# Substitutions in a nanobody against the NFATc4 IPT/TIG domain

The target was the IPT/TIG domain of mouse nuclear factor of activated T-cells, cytoplasmic 4 (NFATc4).

Target sequence: PQVETYSPSACSVRGGEELVLTGSNFLPDSKVVFIERGPDGKLQWEEEAAVNRLQSSEVTLTLTIPEYSNKRVSRPVQVYFYVSNGRRKRSPTQSFKF

Starting nanobody, numbered sequentially: QVQLVESGGGLVQAGGSLRLSCAASGYSNSDYVMGWFRQAPGKEREGVAAMYNIDGNILYADSVKGRFTISRDKGKNTVYLQMDSLKPEDTATYYCAAWDILDDPEEYGQWGQGTQVTVSS

Backbone model:
Amino acid sequence: PQVETYSPSACSVRGGEELVLTGSNFLPDSKVVFIERGPDGKLQWEEEAAVNRLQSSEVTLTLTIPEYSNKRVSRPVQVYFYVSNGRRKRSPTQSFKF
Amino acid sequence: QVQLVESGGGLVQAGGSLRLSCAASGYSNSDYVMGWFRQAPGKEREGVAAMYNIDGNILYADSVKGRFTISRDKGKNTVYLQMDSLKPEDTATYYCAAWDILDDPEEYGQWGQGTQVTVSS
């Protein structure tokens, strides 16, 4: 899959806002996963977003931005997301801020 | 496919400075992270600093914040680690690494051979 554009690129740590991705090769079972890694490359946070299948297509994914693990951060948190179509079929990662 | 060559290690007095360089070749798309790890004798390798190619985001281990600075050469795939206010505890073999943002660098990363940094008291 490929992500061409997405909106928004930032959200409250509480999540719950809608994120719309535009791209190609999205499937009915495509997943959107948010991740954060530390300076050692180890996973610090990972959350699968809830995809709205009724408002999604082969070129559009509509999803609910997940809640970040720490609601009391004092600075923006840089995380990343990608679209997965299963085994080794992932989009390039995209930047996102809480 | 990526080949990494570190340089710049050596012996320095406590309070001194060193600058490490890591030249990469064969790098690919925007999903790679480049960074530095270190391993002292008898300890596990630890992440020191990472720079994300996709957005330029930089992360540091807490133990080096304010003292170490990661940077890169515009137009070249060379990453630097400026190490200031060095302490004997910084003594270690320093490794340059490149890895995919979605992978564990210990399992799937590309690694250099390491350069020794020794800080005498």

All structures and effects described here were computed, and none rests on a binding measurement.

## Step 1: I58→P + L102→I

Binder I58, in CDR2, had no persistent target contact. L102, in CDR3, lay against target Y82, R90 and T93, its backbone hydrogen-bonded to R37. The pair is expected to enhance affinity and became the running best. P58 stayed clear of the target, while I102 kept its predecessor's contacts except T93. Binder Y52 gained a hydrogen bond to the target R37 backbone, and binder I101 reached target I35. This step alone could not apportion credit.

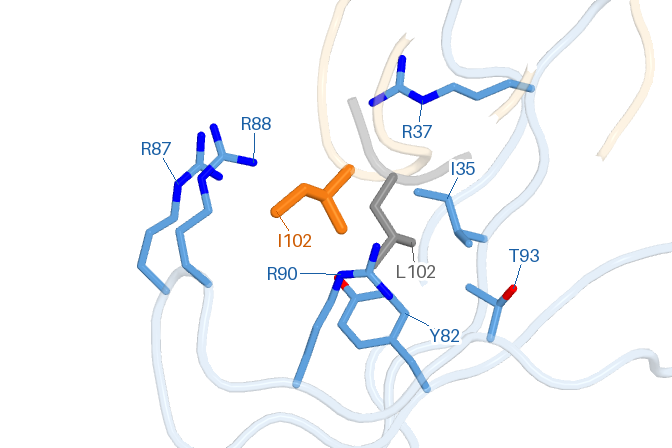
L102→I near target R37, Y82 and R90, with the old side chain gray, the new one orange and target residues blue. Only one of the repeated predictions is pictured each time, with dashes for its possible hydrogen bonds; a bond that most other predictions lack is treated as absent in the text.

## Step 2: D31→T

In CDR1, D31 formed a salt bridge with target R90, touched P92 and T93, and hydrogen-bonded to T93. Threonine is expected to hurt binding and was dropped. The variant could not be placed reliably, so lost charge pairing is only a possible explanation.

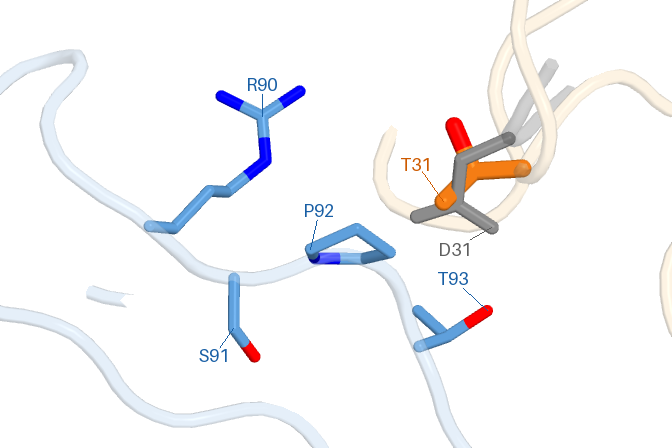
D31→T beside target R90, P92 and T93.

## Step 3: D100→P

CDR3 residue D100 also paired with target R90. Proline is expected to leave affinity about unchanged, and the running best stood. Target R90 lost its salt bridges to binder positions 31 and 100. Possibly in compensation, the P100 backbone bonded to target R37, and binder D103 and D104 paired with target R37 and R88, respectively.

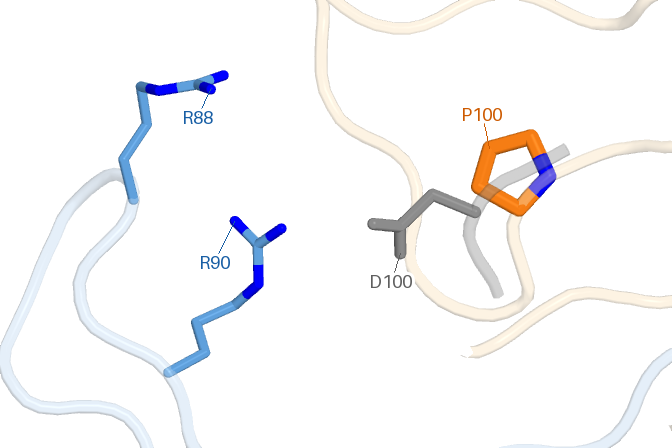
D100→P near target R88 and R90.

## Step 4: I102→D

Binder I102 rested against target Y82 and R90. The aspartate variant is expected to be a weaker binder and was set aside. D102 kept the backbone bond to target R37 and formed a salt bridge with R90, but left Y82. Charge pairing apparently could not replace nonpolar contact with that ring.

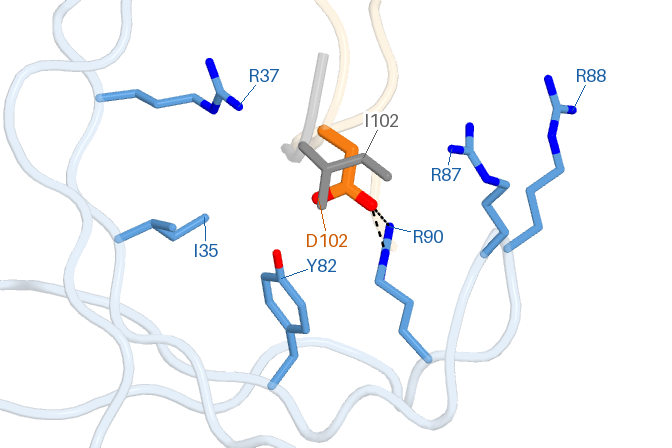
D102 in place of I102, near target R37, Y82 and R90.

## Step 5: Y108→R

Y108, in CDR3, only grazed target R87. Arginine is expected to help binding and entered the running best. R108 settled against target R88 despite their shared positive charge. Arginines can stack, and the added contact may have outweighed the repulsion.

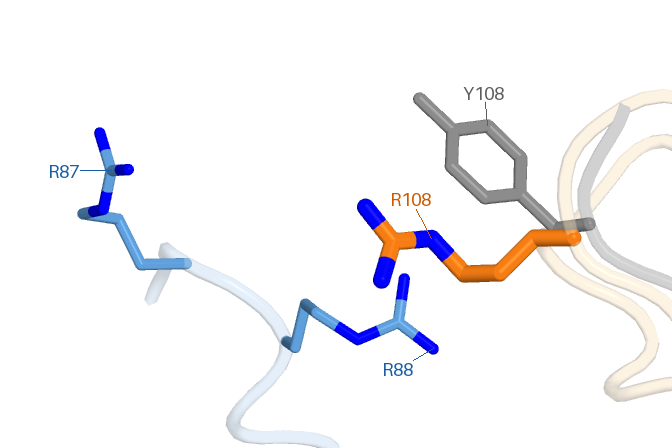
Y108→R beside target R87 and R88.

## Step 6: Y52→N + D104→Q

Y52, in CDR2, contacted target Y80 and hydrogen-bonded to the R37 backbone, while CDR3 residue D104 brushed target R37. Together the substitutions are expected to reduce affinity, and neither was kept. Q104 remained peripheral. N52 hydrogen-bonded to target Y80, whereas binder N57 stopped doing so. Losing the tyrosine's ring contact and bond to target R37 may have mattered, but the substitutions were not separated.

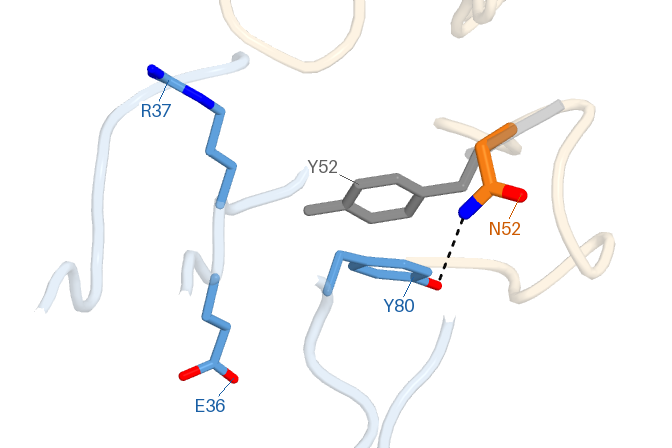
Y52→N near target E36, R37 and Y80.

## Step 7: I101→L

In CDR3, I101 lay against target I35 and Y80, with a backbone bond to R37. Leucine is expected to hurt binding, so isoleucine stayed. L101 preserved these contacts and added others with target R37 and T93, although binder R108 left target R88. The local contacts did not explain the result.

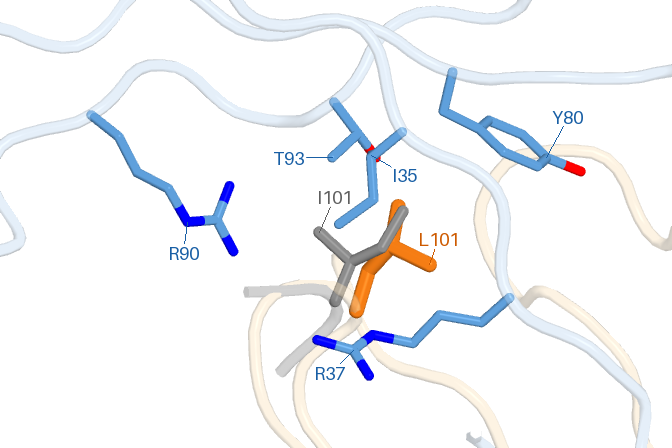
I101→L among target I35, R37, Y80 and T93.

## Step 8: D31→N

Binder D31 still engaged target R90, P92 and T93. The asparagine variant is expected to be a much weaker binder and was discarded. N31 maintained hydrogen bonding to target T93 but lost R90 and P92, and binder D100 also parted from target R90. Asparagine resembles aspartate without its charge, so this result, like the threonine one, suggested that the negative charge mattered.

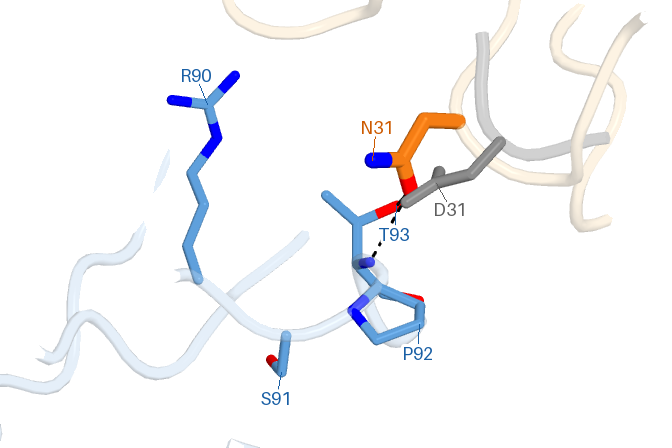
D31→N near target R90, P92 and T93.

## Step 9: D104→W + P105→K

Within CDR3, D104 skimmed target R37 and P105 sat against target G41. The combination is expected to reduce affinity and was not retained. W104 covered target R37 and G41, but K105 found no lasting partner, and the salt bridge from binder D31 to target R90 disappeared. Either added bulk or the loss of proline's rigidity could have disturbed the loop.

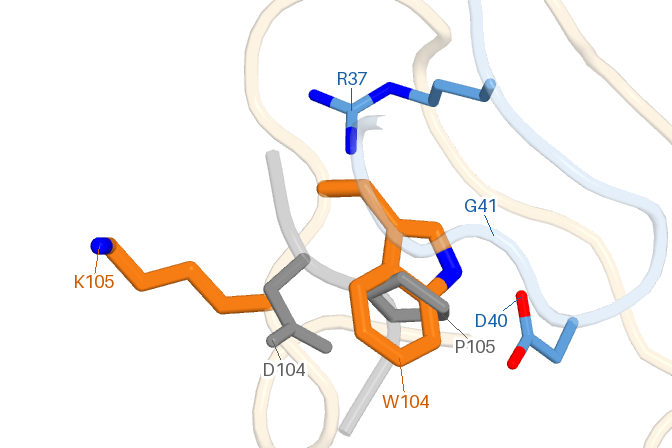
D104→W + P105→K near target R37, D40 and G41.

## Step 10: D103→S

CDR3 residue D103 formed a salt bridge with target R88 and a backbone bond to R37. Serine is expected to hurt binding, leaving the running best unchanged. S103 lost these interactions, and binder R108 separated from target R88. The aspartate may have offset the positive charge of those neighboring arginines.

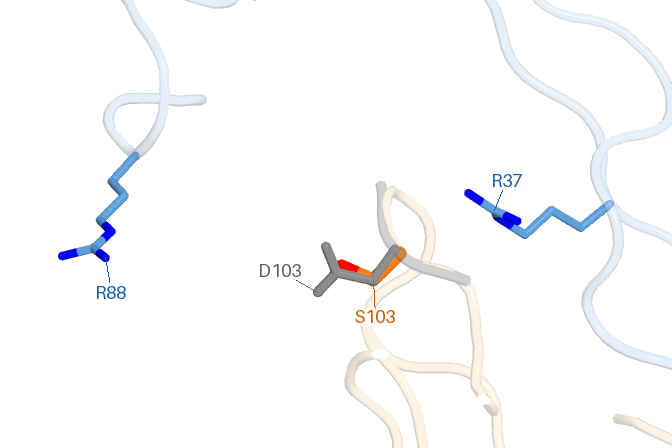
D103→S near target R37 and R88.

## Step 11: I102→Y

Binder I102 contacted target Y82 and R90 and bonded to R37 through its backbone. Tyrosine is expected to reduce affinity sharply and was rejected. Y102 additionally reached target T93 and hydrogen-bonded to the S91 backbone, but binder D31 and D100 lost their pairing with target R90. The large ring may have displaced that arginine.

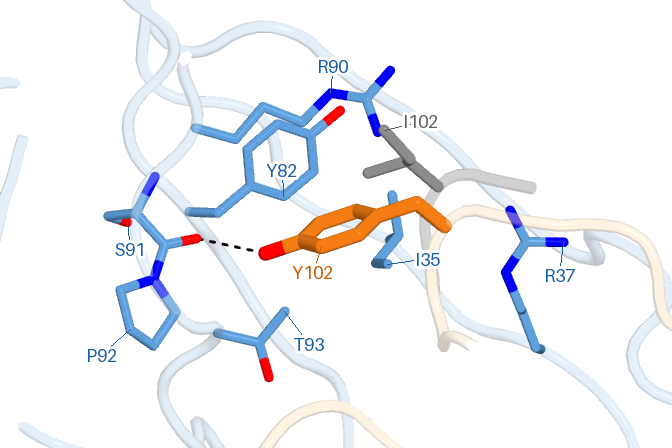
I102→Y among target Y82, R90, S91 and T93.

## Step 12: N29→I

N29, in CDR1, had no consistent contact with the target. The isoleucine variant is expected to be a stronger binder and became the running best. I29 likewise stayed off the target, so contacts gave no explanation; an effect on CDR1 shape is conceivable.

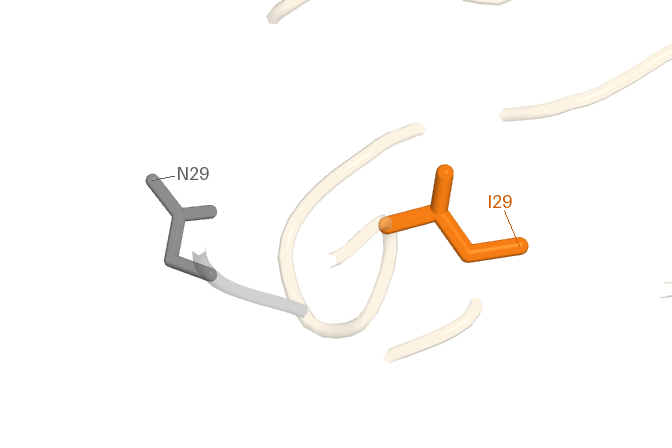
N29→I, with the old binder overlaid on the new pose and no target residue near enough to draw.

## Step 13: I101→L

Binder I101, still against target I35 and Y80, was changed again, now with I29 present. Here leucine is expected to hurt binding greatly, and it was dropped. As before, L101 added contact with target R37 and T93 while binder R108 left target R88. Isoleucine branches next to the backbone, which may have held CDR3 in a more suitable shape.

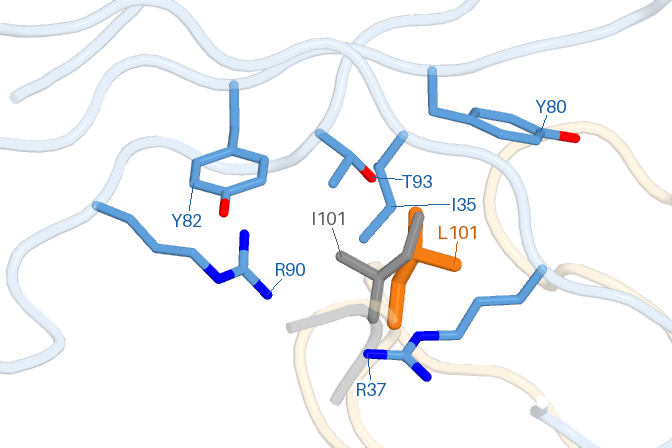
I101→L near target I35, Y80 and T93.

## Step 14: I102→L

By now binder I102 touched target R88 as well as Y82 and R90. Restoring the original leucine is expected to reduce affinity substantially, so I102 remained. L102 missed target R88, binder D31 lost its salt bridge to target R90, and the binder D103 backbone released target R37. This reversal supported a contribution from L102→I in step 1, probably through shape, since both residues are nonpolar and equal in size.

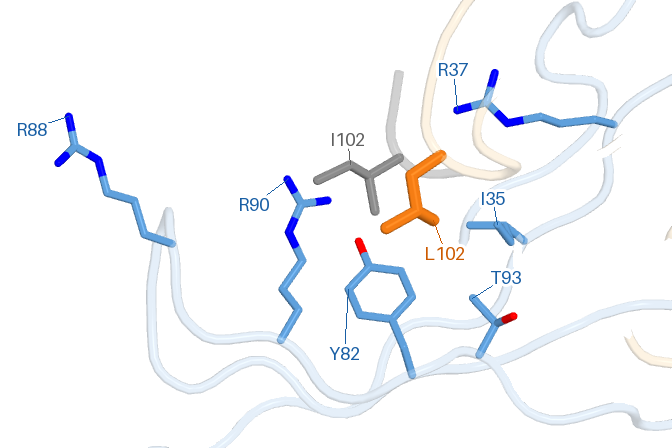
I102→L near target Y82, R88 and R90.

## Step 15: D103→R

Binder D103 bridged to target R88 and bonded to R37 through its backbone. With arginine, the design is expected to be a far weaker binder, and it was not carried forward. R103 made only glancing contact with target R37, and binder R108 moved away from target R88. Charge reversal probably added repulsion to the loss of pairing seen with serine.

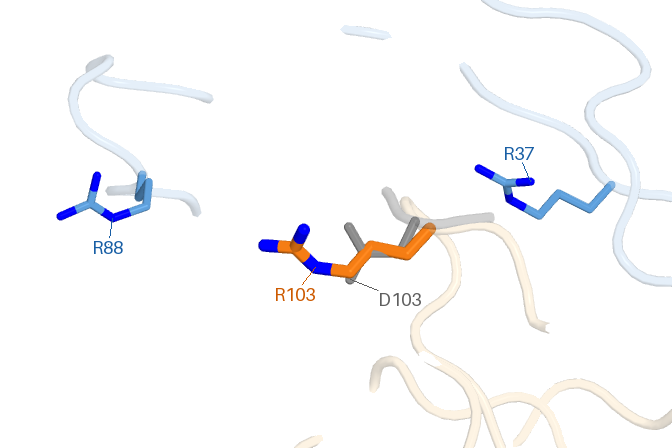
D103→R beside target R37 and R88.

## Step 16: Y52→W

Binder Y52 lay against target Y80 and hydrogen-bonded to the R37 backbone. Tryptophan is expected to hurt binding considerably, so tyrosine was kept. W52 touched both target residues but, like N52, lacked the bond to target R37. Tyrosine seemed to suit this site by combining a ring with a well-placed hydroxyl.

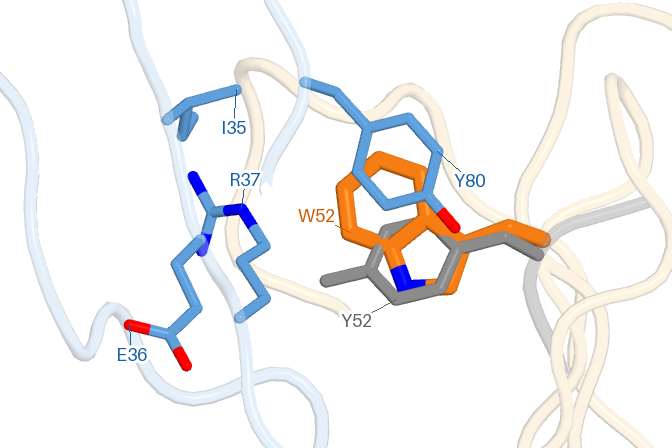
Y52→W near target R37 and Y80.

## Step 17: D100→P

Binder D100 remained paired with target R90, in a design that had acquired R108 and I29 since step 3. This time proline is expected to reduce affinity markedly, and it was discarded. P100 again bonded to target R37 through its backbone while R90 lost its aspartate partners. Binder D104 did not gain the salt bridge to target R88 seen earlier, and binder A50 left target P39. Compensation for losing D100 apparently depended on the surrounding sequence.

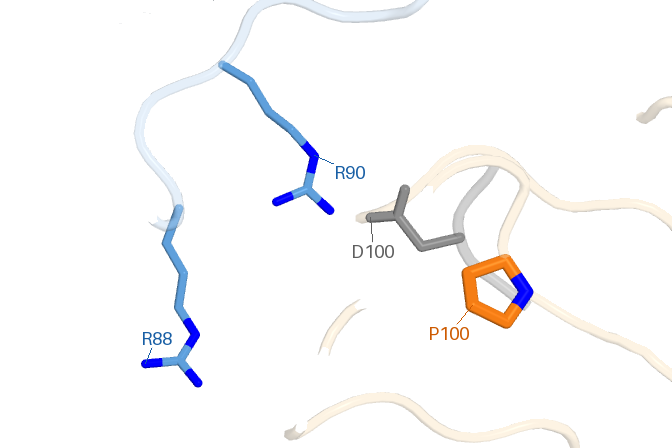
D100→P near target R88 and R90.

## Final design

The best design overall, from step 12, carried N29→I + I58→P + L102→I + Y108→R. It is expected to be a much stronger binder than the starting nanobody, although its modelled interface was only moderately confident.

Final sequence: QVQLVESGGGLVQAGGSLRLSCAASGYSISDYVMGWFRQAPGKEREGVAAMYNIDGNPLYADSVKGRFTISRDKGKNTVYLQMDSLKPEDTATYYCAAWDIIDDPEERGQWGQGTQVTVSS

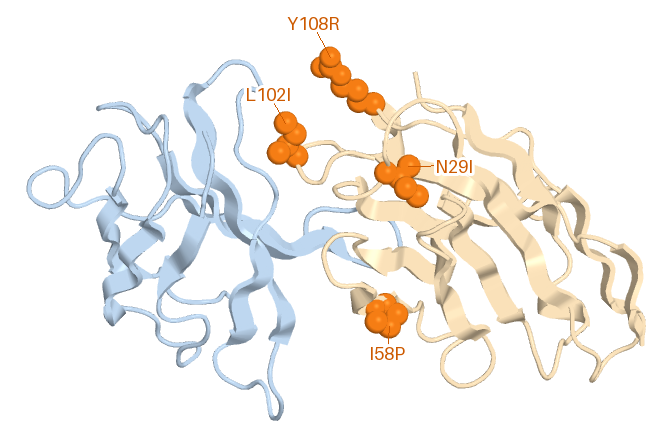
The final complex, with the target pale blue, the binder pale orange and side chains differing from the start as orange spheres.

## What the predictions favor

The predictions favored aspartates facing the target's arginine-rich loop: binder D31 and D100 for target R90, and binder D103 for target R88. Arginine was preferred to tyrosine at binder position 108, despite lying beside target R88.

The target's strand surface favored isoleucine at binder position 101, against target I35 and Y80, and at 102, against target Y82, with the binder backbone hydrogen-bonding to target R37. Tyrosine was preferred at binder position 52. Binder I54, D55 and N57 also met target Y80, and binder F37, A50, L59 and W99 lined target residues 38–41, but none of these was varied. Binder I29 was favored without direct contact, and P58 was never assessed alone.

The predictions argued against removing or reversing the key negative charges, enlarging the side chains at binder positions 52 and 102, placing aspartate at 102, and treating leucine as interchangeable with isoleucine. Extra local contacts were a poor guide when interactions with target R37, R88 or R90 were lost elsewhere.